Researcher: The target is metallo-beta-lactamase domain-containing protein 1, from unclassified Theionarchaea, possibly just one domain of it.

Target: MQLSCLMDLKIFIIGDLLLEVSEEPDWSVYMKKMKYGGTGASTVTLLKGEKTLLVDTGFEREGDTTPINEEKNHEKLKWLLQQEGLTPQDVDYVFLTHLHRDHAGNFALFDNATFFMSAYEYERCHIPRSESVDDNDEIMEGVTVLYTQGHTKGHSSVKVHLEDTIVVAGDVIVSLTYFLKGTFWCYNQDYYSDEASEQSVKKIIDSADYIIPGHGSIFKVK

Starting binder: MDFNFEFYDLDNLDGLQEQLAKDVVRAKKEQPNKKIIKALKKAMESMDDESKERFVDIMLEFDEKGPDNFKEILKSEKDLLLIILFLKALNE

This is the structural model for those sequences.
Amino acid sequence: MQLSCLMDLKIFIIGDLLLEVSEEPDWSVYMKKMKYGGTGASTVTLLKGEKTLLVDTGFEREGDTTPINEEKNHEKLKWLLQQEGLTPQDVDYVFLTHLHRDHAGNFALFDNATFFMSAYEYERCHIPRSESVDDNDEIMEGVTVLYTQGHTKGHSSVKVHLEDTIVVAGDVIVSLTYFLKGTFWCYNQDYYSDEASEQSVKKIIDSADYIIPGHGSIFKVK
Amino acid sequence: MDFNFEFYDLDNLDGLQEQLAKDVVRAKKEQPNKKIIKALKKAMESMDDESKERFVDIMLEFDEKGPDNFKEILKSEKDLLLIILFLKALNE
């Protein structure tokens, strides 16, 4: 009878935005983002149920022209896992909302995991043990896929069915500020469209009690 | 506002530098930011990594130093080509 709460959700890393913009940005902010970086690591969500699932992997990037420090990023994530009594090999599944480095960049740590992503992102993926998923697929008990195009063409989210419904949105909802203003992070070169982003946000709002954004902490929809 | 490439004098590189700097400033003042960002993205799709880095530096220097410093900013024929690619994308 007491099996209704077999899954724990934890926000493992609270992502950040290095260049938060509250108004329609001018082009110079976009170029500064290209030079110096615009986002920190993604928010990483840990789900412990029958399987251990991470949604995105984080990865700090200083800018498109700045050297990447993979060793620092790997050691940080290993340390965070250790605080939960986990090694990277204990992670069964990794769901990638999309393949941008701040979301996927620590993929190599999870050499025992199956990687899930949308069909579109799968076609561009070189990560071993990758599998494509379709919209509304259940990847484990209580966790379903939600296609949420906009930030990229292949962007997807997961819907987590606990006592409340939580959507781990990814960058279609990059932060609370963007959600409240009804605008989108559009500075990536592979940005798909505002129209798709609007439809995806509506899809999330229609089903979510809470949203975990791509770069920020959980917030209530209502 | 359109940019008319028929009037660019490819035989006068100094004059072309000045005209391109003026056209970038006009774009910044007169075009919606979303259109400018879209054109920046489009132009960079055809650039290799070295060219992208140089283009980003050029555009930021125009913002910081202003168009009157175009000789210090635009240093080569390659630099001029990068700006032309941006302005062509903006006309689309």
């Amino acid at each position: 009878m007491q099996l209704s709460c077999l899954m724990d959700l934890k926000i493992f890393i609270i992502g950040d935005l290095l260049l938060e913009v509250s108004e329609e940005p001018d082009w110079s902010v976009y170029m500064k983002k290209m030079k110096y970086g615009g986002t920190g690591a993604s928010t990483v969500t840990l789900l412990k149920g029958e399987k251990t699932l991470l949604v995105d992997t984080g990865f700090e990037r200083e800018g498109d022209t700045t050297p990447i420090n993979e060793e620092k990023n790997h050691e940080k994530l290993k340390w965070l896992l250790q605080q939960e009594g986990l090694t990277p090999q204990d992670v069964d599944y990794v769901f990638l909302t999309h393949l941008h480095r701040d979301h996927a960049g620590n993929f190599a740590l999870f050499d025992n995991a199956t990687f899930f992503m949308s069909a579109y992102e799968y076609e561009r993926c070189h990560i071993p043990r990758s599998e494509s998923v379709d919209d509304n697929d259940e990847i484990m008990e209580g966790v379903t896929v939600l296609y949420t195009q906009g930030h990229t063409k292949g962007h997807s989210s997961v819907k987590v069915h606990l006592e409340d419904t939580i959507v781990v949105a990814g960058d279609v909802i990059v932060s609370l500020t963007y959600f409240l203003k009804g605008t989108f992070w559009c500075y990536n070169q592979d940005y798909y469209s505002d129209e798709a982003s609007e439809q995806s946000v509506k899809k999330i709002i229609d089903s979510a009690d809470y949203i975990i954004p791509g770069h920020g902490s959980i917030f209530k929809v209502k | 506002m359109d940019f008319n490439f028929e009037f660019y004098d490819l035989d006068n590189l100094d004059g072309l530098q000045e005209q391109l700097a003026k056209d970038v400033v006009r774009a910044k003042k007169e075009q919606p930011n979303k259109k400018i960002i879209k054109a920046l993205k489009k132009a960079m799709e055809s650039m290799d990594d070295e060219s992208k880095e140089r283009f980003v530096d050029i555009m930021l220097e125009f913002d910081e130093k202003g168009p009157d410093n175009f000789k210090e900013i635009l240093k080569s024929e390659k630099d001029l080509l990068l700006i032309i690619l941006f302005l062509k994308a903006l006309n689309e």

How does this 92-residue minibinder sit?

Modeller: The prediction cannot place it with confidence. All structures and outcomes here are computed, with no laboratory measurement behind them. Changes always refer to the binder, and each mutant is compared with the reference, the best design so far.

Researcher: Is Ile37Val + Leu40Tyr + Met44Phe predicted to mature affinity?

Modeller: No, predicted affinity erodes. These changes shorten one side chain on the binder's second helix and make two aromatic. Neither design has a reliable pose, so contacts cannot explain the drop. The starting design stays the reference.

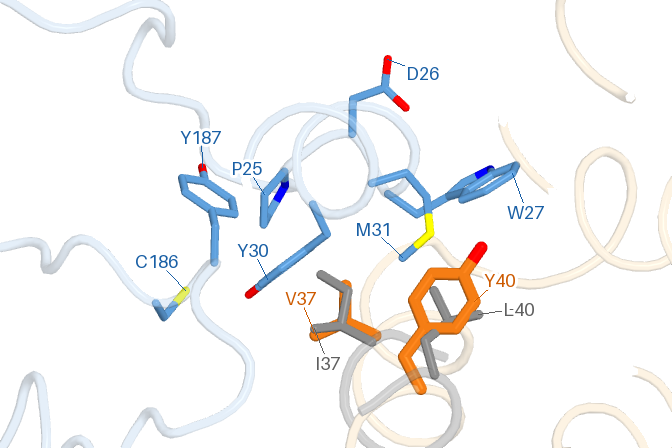
Ile37Val and Leu40Tyr with target Trp27, Tyr30 and Met31, showing old side chains in gray, new ones in orange and target residues in blue. These views use one predicted model apiece and draw its polar contacts as dashes; some don't hold up in repeat predictions, and the text doesn't count them.

Researcher: Does Lys34Arg + Met59Trp + Leu60Tyr reduce the modelled hold on the target?

Modeller: Yes, the modelled hold is reduced. Arginine keeps the positive charge on the second helix, while two large rings join the third. The binder still finds no definite position, leaving the cause unclear, and the changes are dropped.

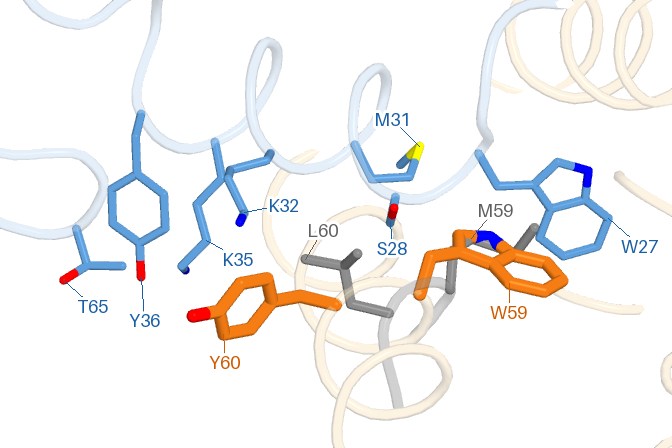
Met59Trp and Leu60Tyr with target Trp27, Ser28, Met31 and Lys32.

Researcher: Should Lys28Ala + Asp49Ala count as a predicted gain of binding?

Modeller: Yes, it gains predicted binding and becomes the reference. A pose emerges, with the first helix's Ala28 against target Trp27. A methyl group may fit beside that ring more easily than a long, charged lysine. Ala49, on the third helix, makes no consistent contact, but the credit cannot be divided between them.

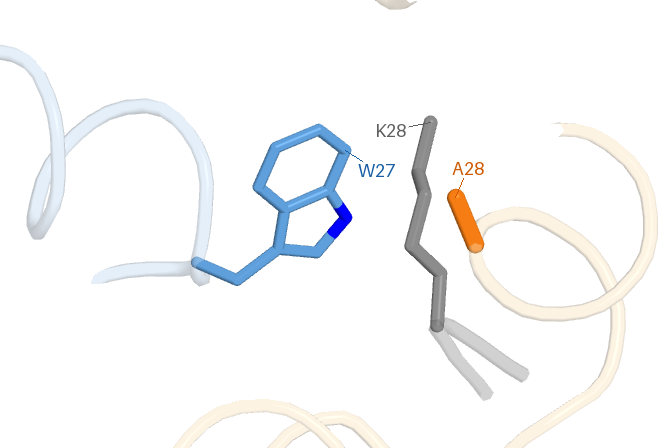
Lys28Ala with target Trp27.

Researcher: Would Lys34Tyr + Ile37Arg + Leu60Lys mature affinity in the model?

Modeller: No, modelled affinity erodes sharply, and the pose is lost. In the reference, binder Lys34 only grazes target Glu24, but Ile37 rests on target Trp27, and Leu60 on target Met31 and Lys32. Putting charges at two hydrophobic contacts is plausibly costly, especially one beside another lysine. The reference stands.

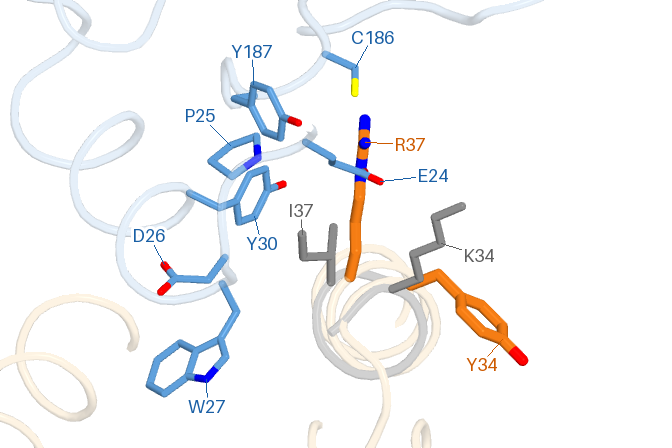
Ile37Arg and Lys34Tyr overlaid on the reference pose, with target Glu24, Trp27 and Tyr30.

Researcher: Does Lys52Leu + Phe62Leu + Asp63Glu loosen the predicted hold?

Modeller: No, the predicted hold becomes firmer, and all three carry forward. They lie on the third helix. The pose shifts, and position 52 leaves target Gln189 for target Met34, Leu176 and Phe219, a hydrophobic patch that should suit leucine better than lysine. Binder Met44, Asp48 and Ala49 gain target Met31, Lys222 and Phe179 respectively, while Leu40 loses target Tyr30.

Position 62 has no lasting contact either way. Glu63 stays on target Trp27 but sits near the similarly charged target Asp26. Leu52 seems the likeliest contributor, though it is not isolated.

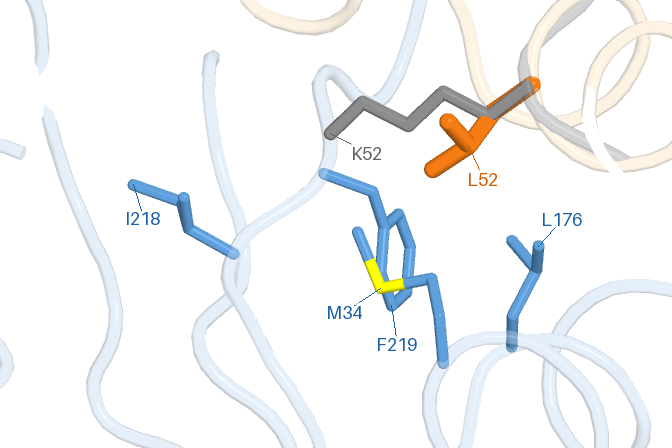
Lys52Leu in the mutant's pose, with target Met34, Leu176, Ile218 and Phe219.

Researcher: Is Leu40Arg + Ala49Arg + Phe55Tyr a gain-of-binding mutant in the prediction?

Modeller: No, it loses much predicted binding and is set aside. Binder Leu40 normally covers target Trp27 and Met31, and Phe55 also meets Met31. Ala49 nestles against target Phe179, Leu180 and Phe219, with a backbone-to-backbone hydrogen bond to target Lys220. Bulky, charged arginines probably fit these nonpolar surfaces poorly, though the mutant has no dependable pose to inspect.

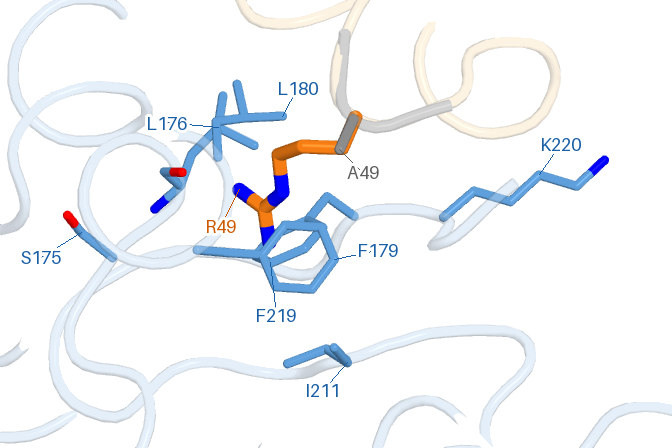
Ala49Arg overlaid on the reference pose, with target Phe179, Leu180, Phe219 and Lys220.

Researcher: Would Ala49Asp + Leu52Lys + Val56Met be expected to mature affinity?

Modeller: No, expected affinity falls, so the reference remains. Two changes restore starting residues: Asp49 loses the alanine's contacts, and Lys52 returns to target Gln189. On the same helix, Met56 keeps valine's contacts with target Met31 and Lys35 and adds Met34. Any benefit from that reach seems outweighed by the two charges, and binder Met44, Asp48 and Glu53 lose contacts too.

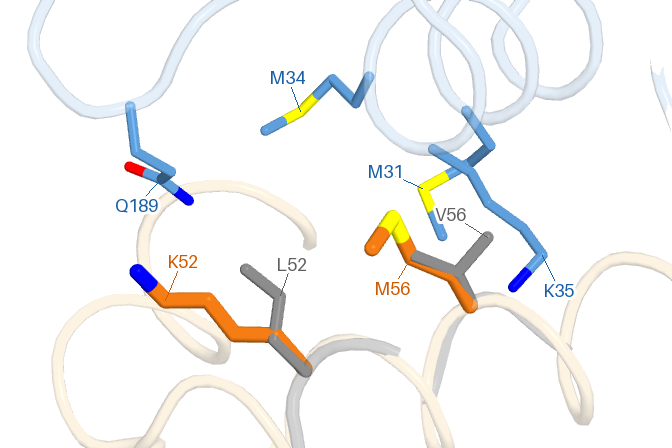
Val56Met and Leu52Lys in the mutant's pose, with target Met31, Met34, Lys35 and Gln189.

Researcher: Does Met44Gly + Met59Ile weaken the computed hold?

Modeller: Yes, the computed hold is greatly reduced, with no clear pose left. Binder Met44 lies across target Tyr30, Met31 and Met34, and Met59 across target Trp27 and Met31. Glycine removes a side chain and tends to destabilize helices, while isoleucine is shorter and stiffer than methionine. Either could be responsible, and both methionines stay.

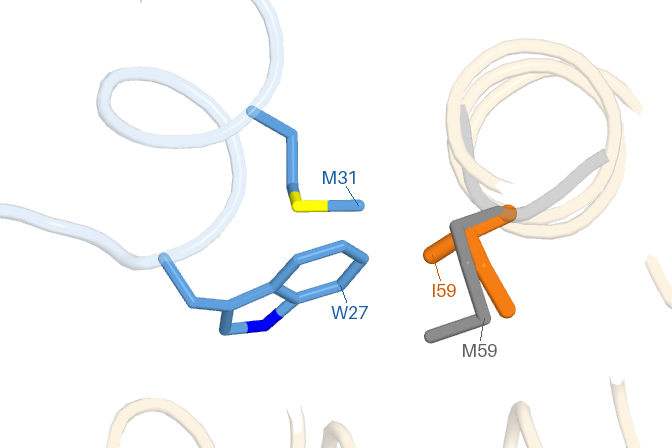
Met59Ile overlaid on the reference pose, with target Trp27 and Met31.

Researcher: Does the model count Met47Ala + Leu60Phe as a gain of binding?

Modeller: No, it loses modelled binding heavily, along with its pose, and is discarded. Binder Met47, in a loop, just brushes target Lys220, whereas Leu60 fits against target Ser28, Met31 and Lys32. A rigid ring may crowd that spot, although Met47 could also matter to the binder's own fold.

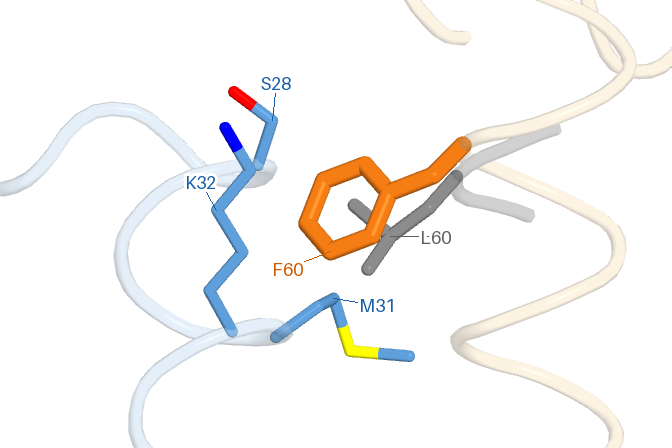
Leu60Phe overlaid on the reference pose, with target Ser28, Met31 and Lys32.

Researcher: Is Leu52Ile + Val56Thr affinity-maturing by prediction?

Modeller: No, predicted affinity erodes, and the reference holds. Thr56 keeps target Met31 and Lys35, though it is more polar than valine. The pose shifts, with Ile52 against target Gln189 instead of the hydrophobic patch, and binder Ala49 off target Phe179. Isoleucine branches nearer the backbone than leucine, so shape may matter here as well as hydrophobicity.

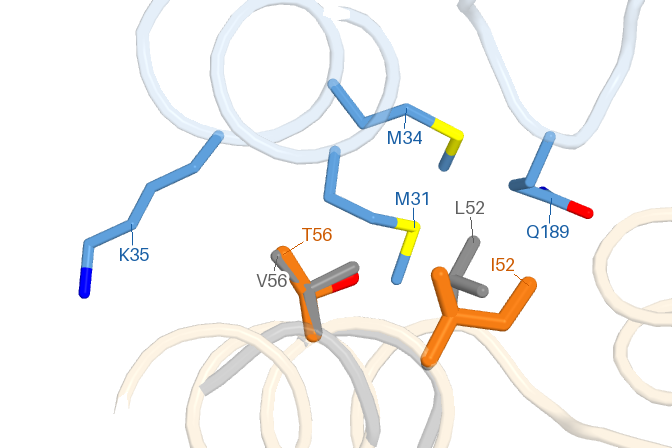
Leu52Ile and Val56Thr in the mutant's pose, with target Met31, Met34, Lys35 and Gln189.

Researcher: Does Met44Tyr + Leu52Met + Glu63Lys lessen the predicted hold?

Modeller: Yes, the predicted hold is much weaker, and none is kept. Lysine at 63 could in principle relieve repulsion from target Asp26, but the mutant cannot be placed reliably. The other changes reshape both binder side chains, Met44 and Leu52, that share target Met34. That may mask any benefit from reversing the charge.

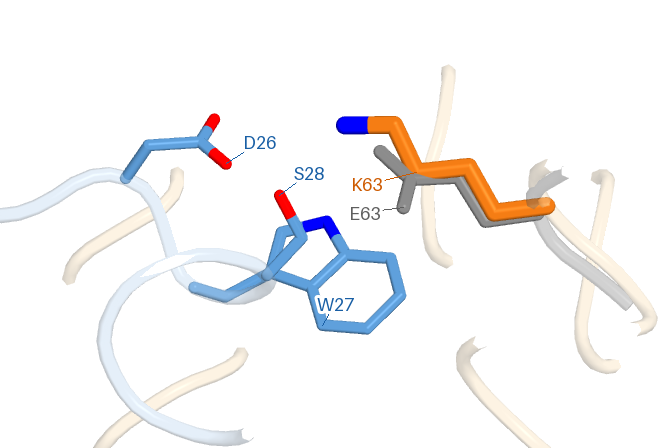
Glu63Lys overlaid on the reference pose, with target Asp26, Trp27 and Ser28.

Researcher: Should Leu40Asp + Glu50Gln + Glu63Asp be expected to gain binding?

Modeller: No, expected binding drops steeply, the pose becomes uncertain, and the reference is unchanged. Binder Glu50 hardly reaches target Leu180, and Asp63 restores a residue that an earlier pose accommodated. I suspect Leu40Asp most, since it puts a carboxylate where leucine covers target Trp27 and Met31.

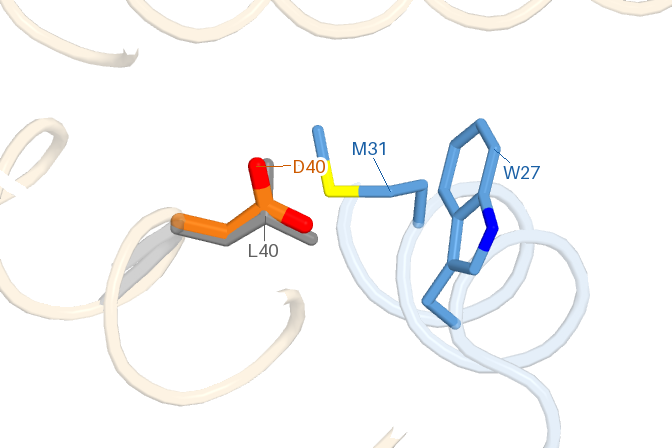
Leu40Asp overlaid on the reference pose, with target Trp27 and Met31.

Researcher: Would Ala49Leu + Leu52Ile mature computed affinity?

Modeller: No, computed affinity declines, so neither is adopted. Ile52 again ends up at target Gln189, and Leu49 has no stable contact. Binder Glu63 gains target Ser28, but Met44, Asp48 and Glu53 lose contacts. Leucine may be too large at 49, although even alanine loses a contact there in the other Ile52 mutant.

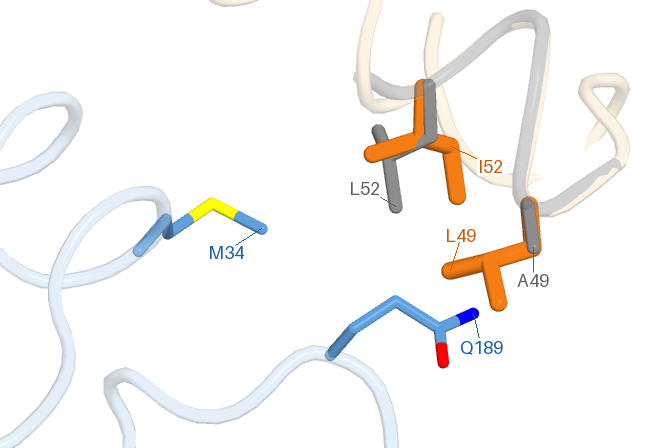
Ala49Leu and Leu52Ile in the mutant's pose, with target Met34 and Gln189.

Researcher: Does Leu40Val + Met44Phe + Glu53Gly reduce the modelled hold?

Modeller: Yes, the modelled hold falls sharply, with no trustworthy pose, and the reference stays. Valine offers less reach toward target Trp27 and Met31, and phenylalanine is less adaptable than methionine. Glycine removes binder Glu53's salt bridge with target Lys35 and its packing against target Leu180. Any of these could contribute.

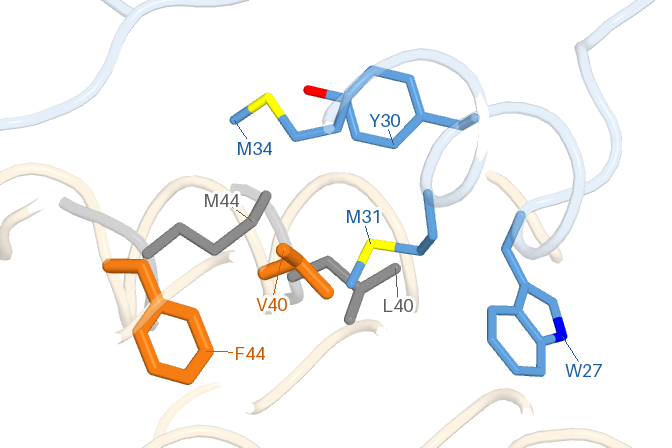
Leu40Val and Met44Phe overlaid on the reference pose, with target Trp27, Tyr30, Met31 and Met34.

Researcher: Is Leu16Ser + Lys41Ile + Val56Leu predicted to gain binding?

Modeller: Yes, it gains a great deal of predicted binding and becomes the reference. Leu56 retains target Met31 and Lys35 and adds Met34, plausibly filling space that valine leaves open. Position 16, on the first helix, has no regular target contact before or after. On the second, Ile41 only skims target Tyr30, where lysine packs more fully.

Elsewhere, binder Ala28 gains a backbone hydrogen bond to target Trp27, Asn33 meets target Pro25, and Ile37 reaches Tyr30. Binder Leu40, Met44 and Leu52 give up target Trp27, Met31 and Phe219 respectively. With so much adjusting, Leu56 cannot take sole credit.

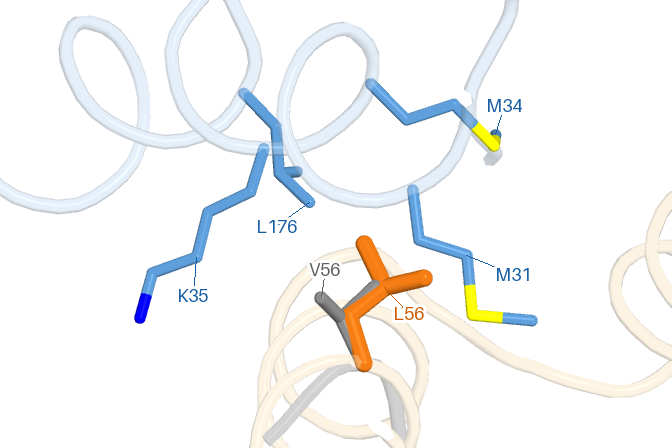
Val56Leu with target Met31, Met34, Lys35 and Leu176.

Researcher: Would Phe55Met + Leu56Gln mature predicted affinity?

Modeller: No, predicted affinity erodes severely, the pose is lost, and both are dropped. Binder Phe55 makes only glancing contact with target Met31, while Leu56 lies against target Met31, Met34 and Lys35. A polar amide probably suits those methionines poorly, though losing Phe55 could also disturb the binder's fold.

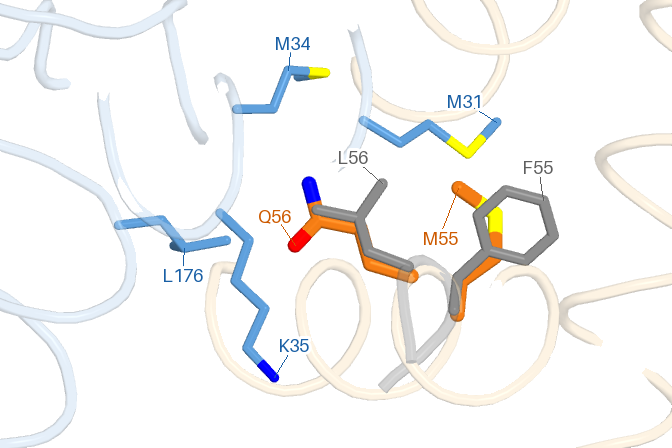
Leu56Gln and Phe55Met overlaid on the reference pose, with target Met31, Met34, Lys35 and Leu176.

Researcher: Which design is best overall?

Modeller: The one carrying Leu16Ser + Lys28Ala + Lys41Ile + Asp49Ala + Lys52Leu + Val56Leu + Phe62Leu + Asp63Glu. It is predicted to bind far better than the start, with a confidently modelled interface.

Final binder: MDFNFEFYDLDNLDGSQEQLAKDVVRAAKEQPNKKIIKALIKAMESMDAESLERFLDIMLELEEKGPDNFKEILKSEKDLLLIILFLKALNE

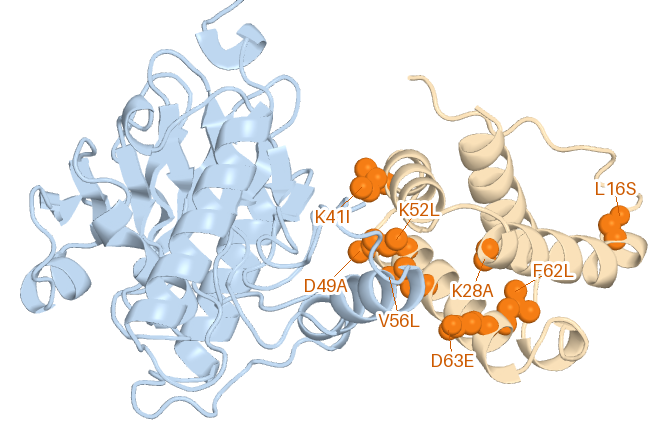
The whole final complex, with the target pale blue, the binder pale orange and side chains that differ from the start as orange spheres.

Researcher: What does this target want from a binder?

Modeller: The predictions favor hydrophobic cover for the target's helical stretch from Trp27 to Lys35. Binder Ala28, Ile36, Ile37 and Met59 surround target Trp27, while Leu40, Met44, Leu52 and Leu56 gather on target Met34, and Leu60 meets target Ser28 and Lys32. Leucine at binder position 52 also reaches target Leu176. A small alanine at 49 fits against target Phe179, Leu180 and Phe219, with its backbone bonded to target Lys220.

Polar groups suit the edges: binder Asn33 hydrogen-bonds to the backbone of target Pro25 and Trp27, Asp57 forms a salt bridge with target Lys35, and Glu63 hydrogen-bonds to target Ser28.

The predictions disfavor charges at binder positions 37, 40, 49, 52 and 60, aromatic rings at 44 and 60, isoleucine at 52, polar residues at 56, and glycine in the contacting helices. Every mutant combines changes, so these preferences remain inferences.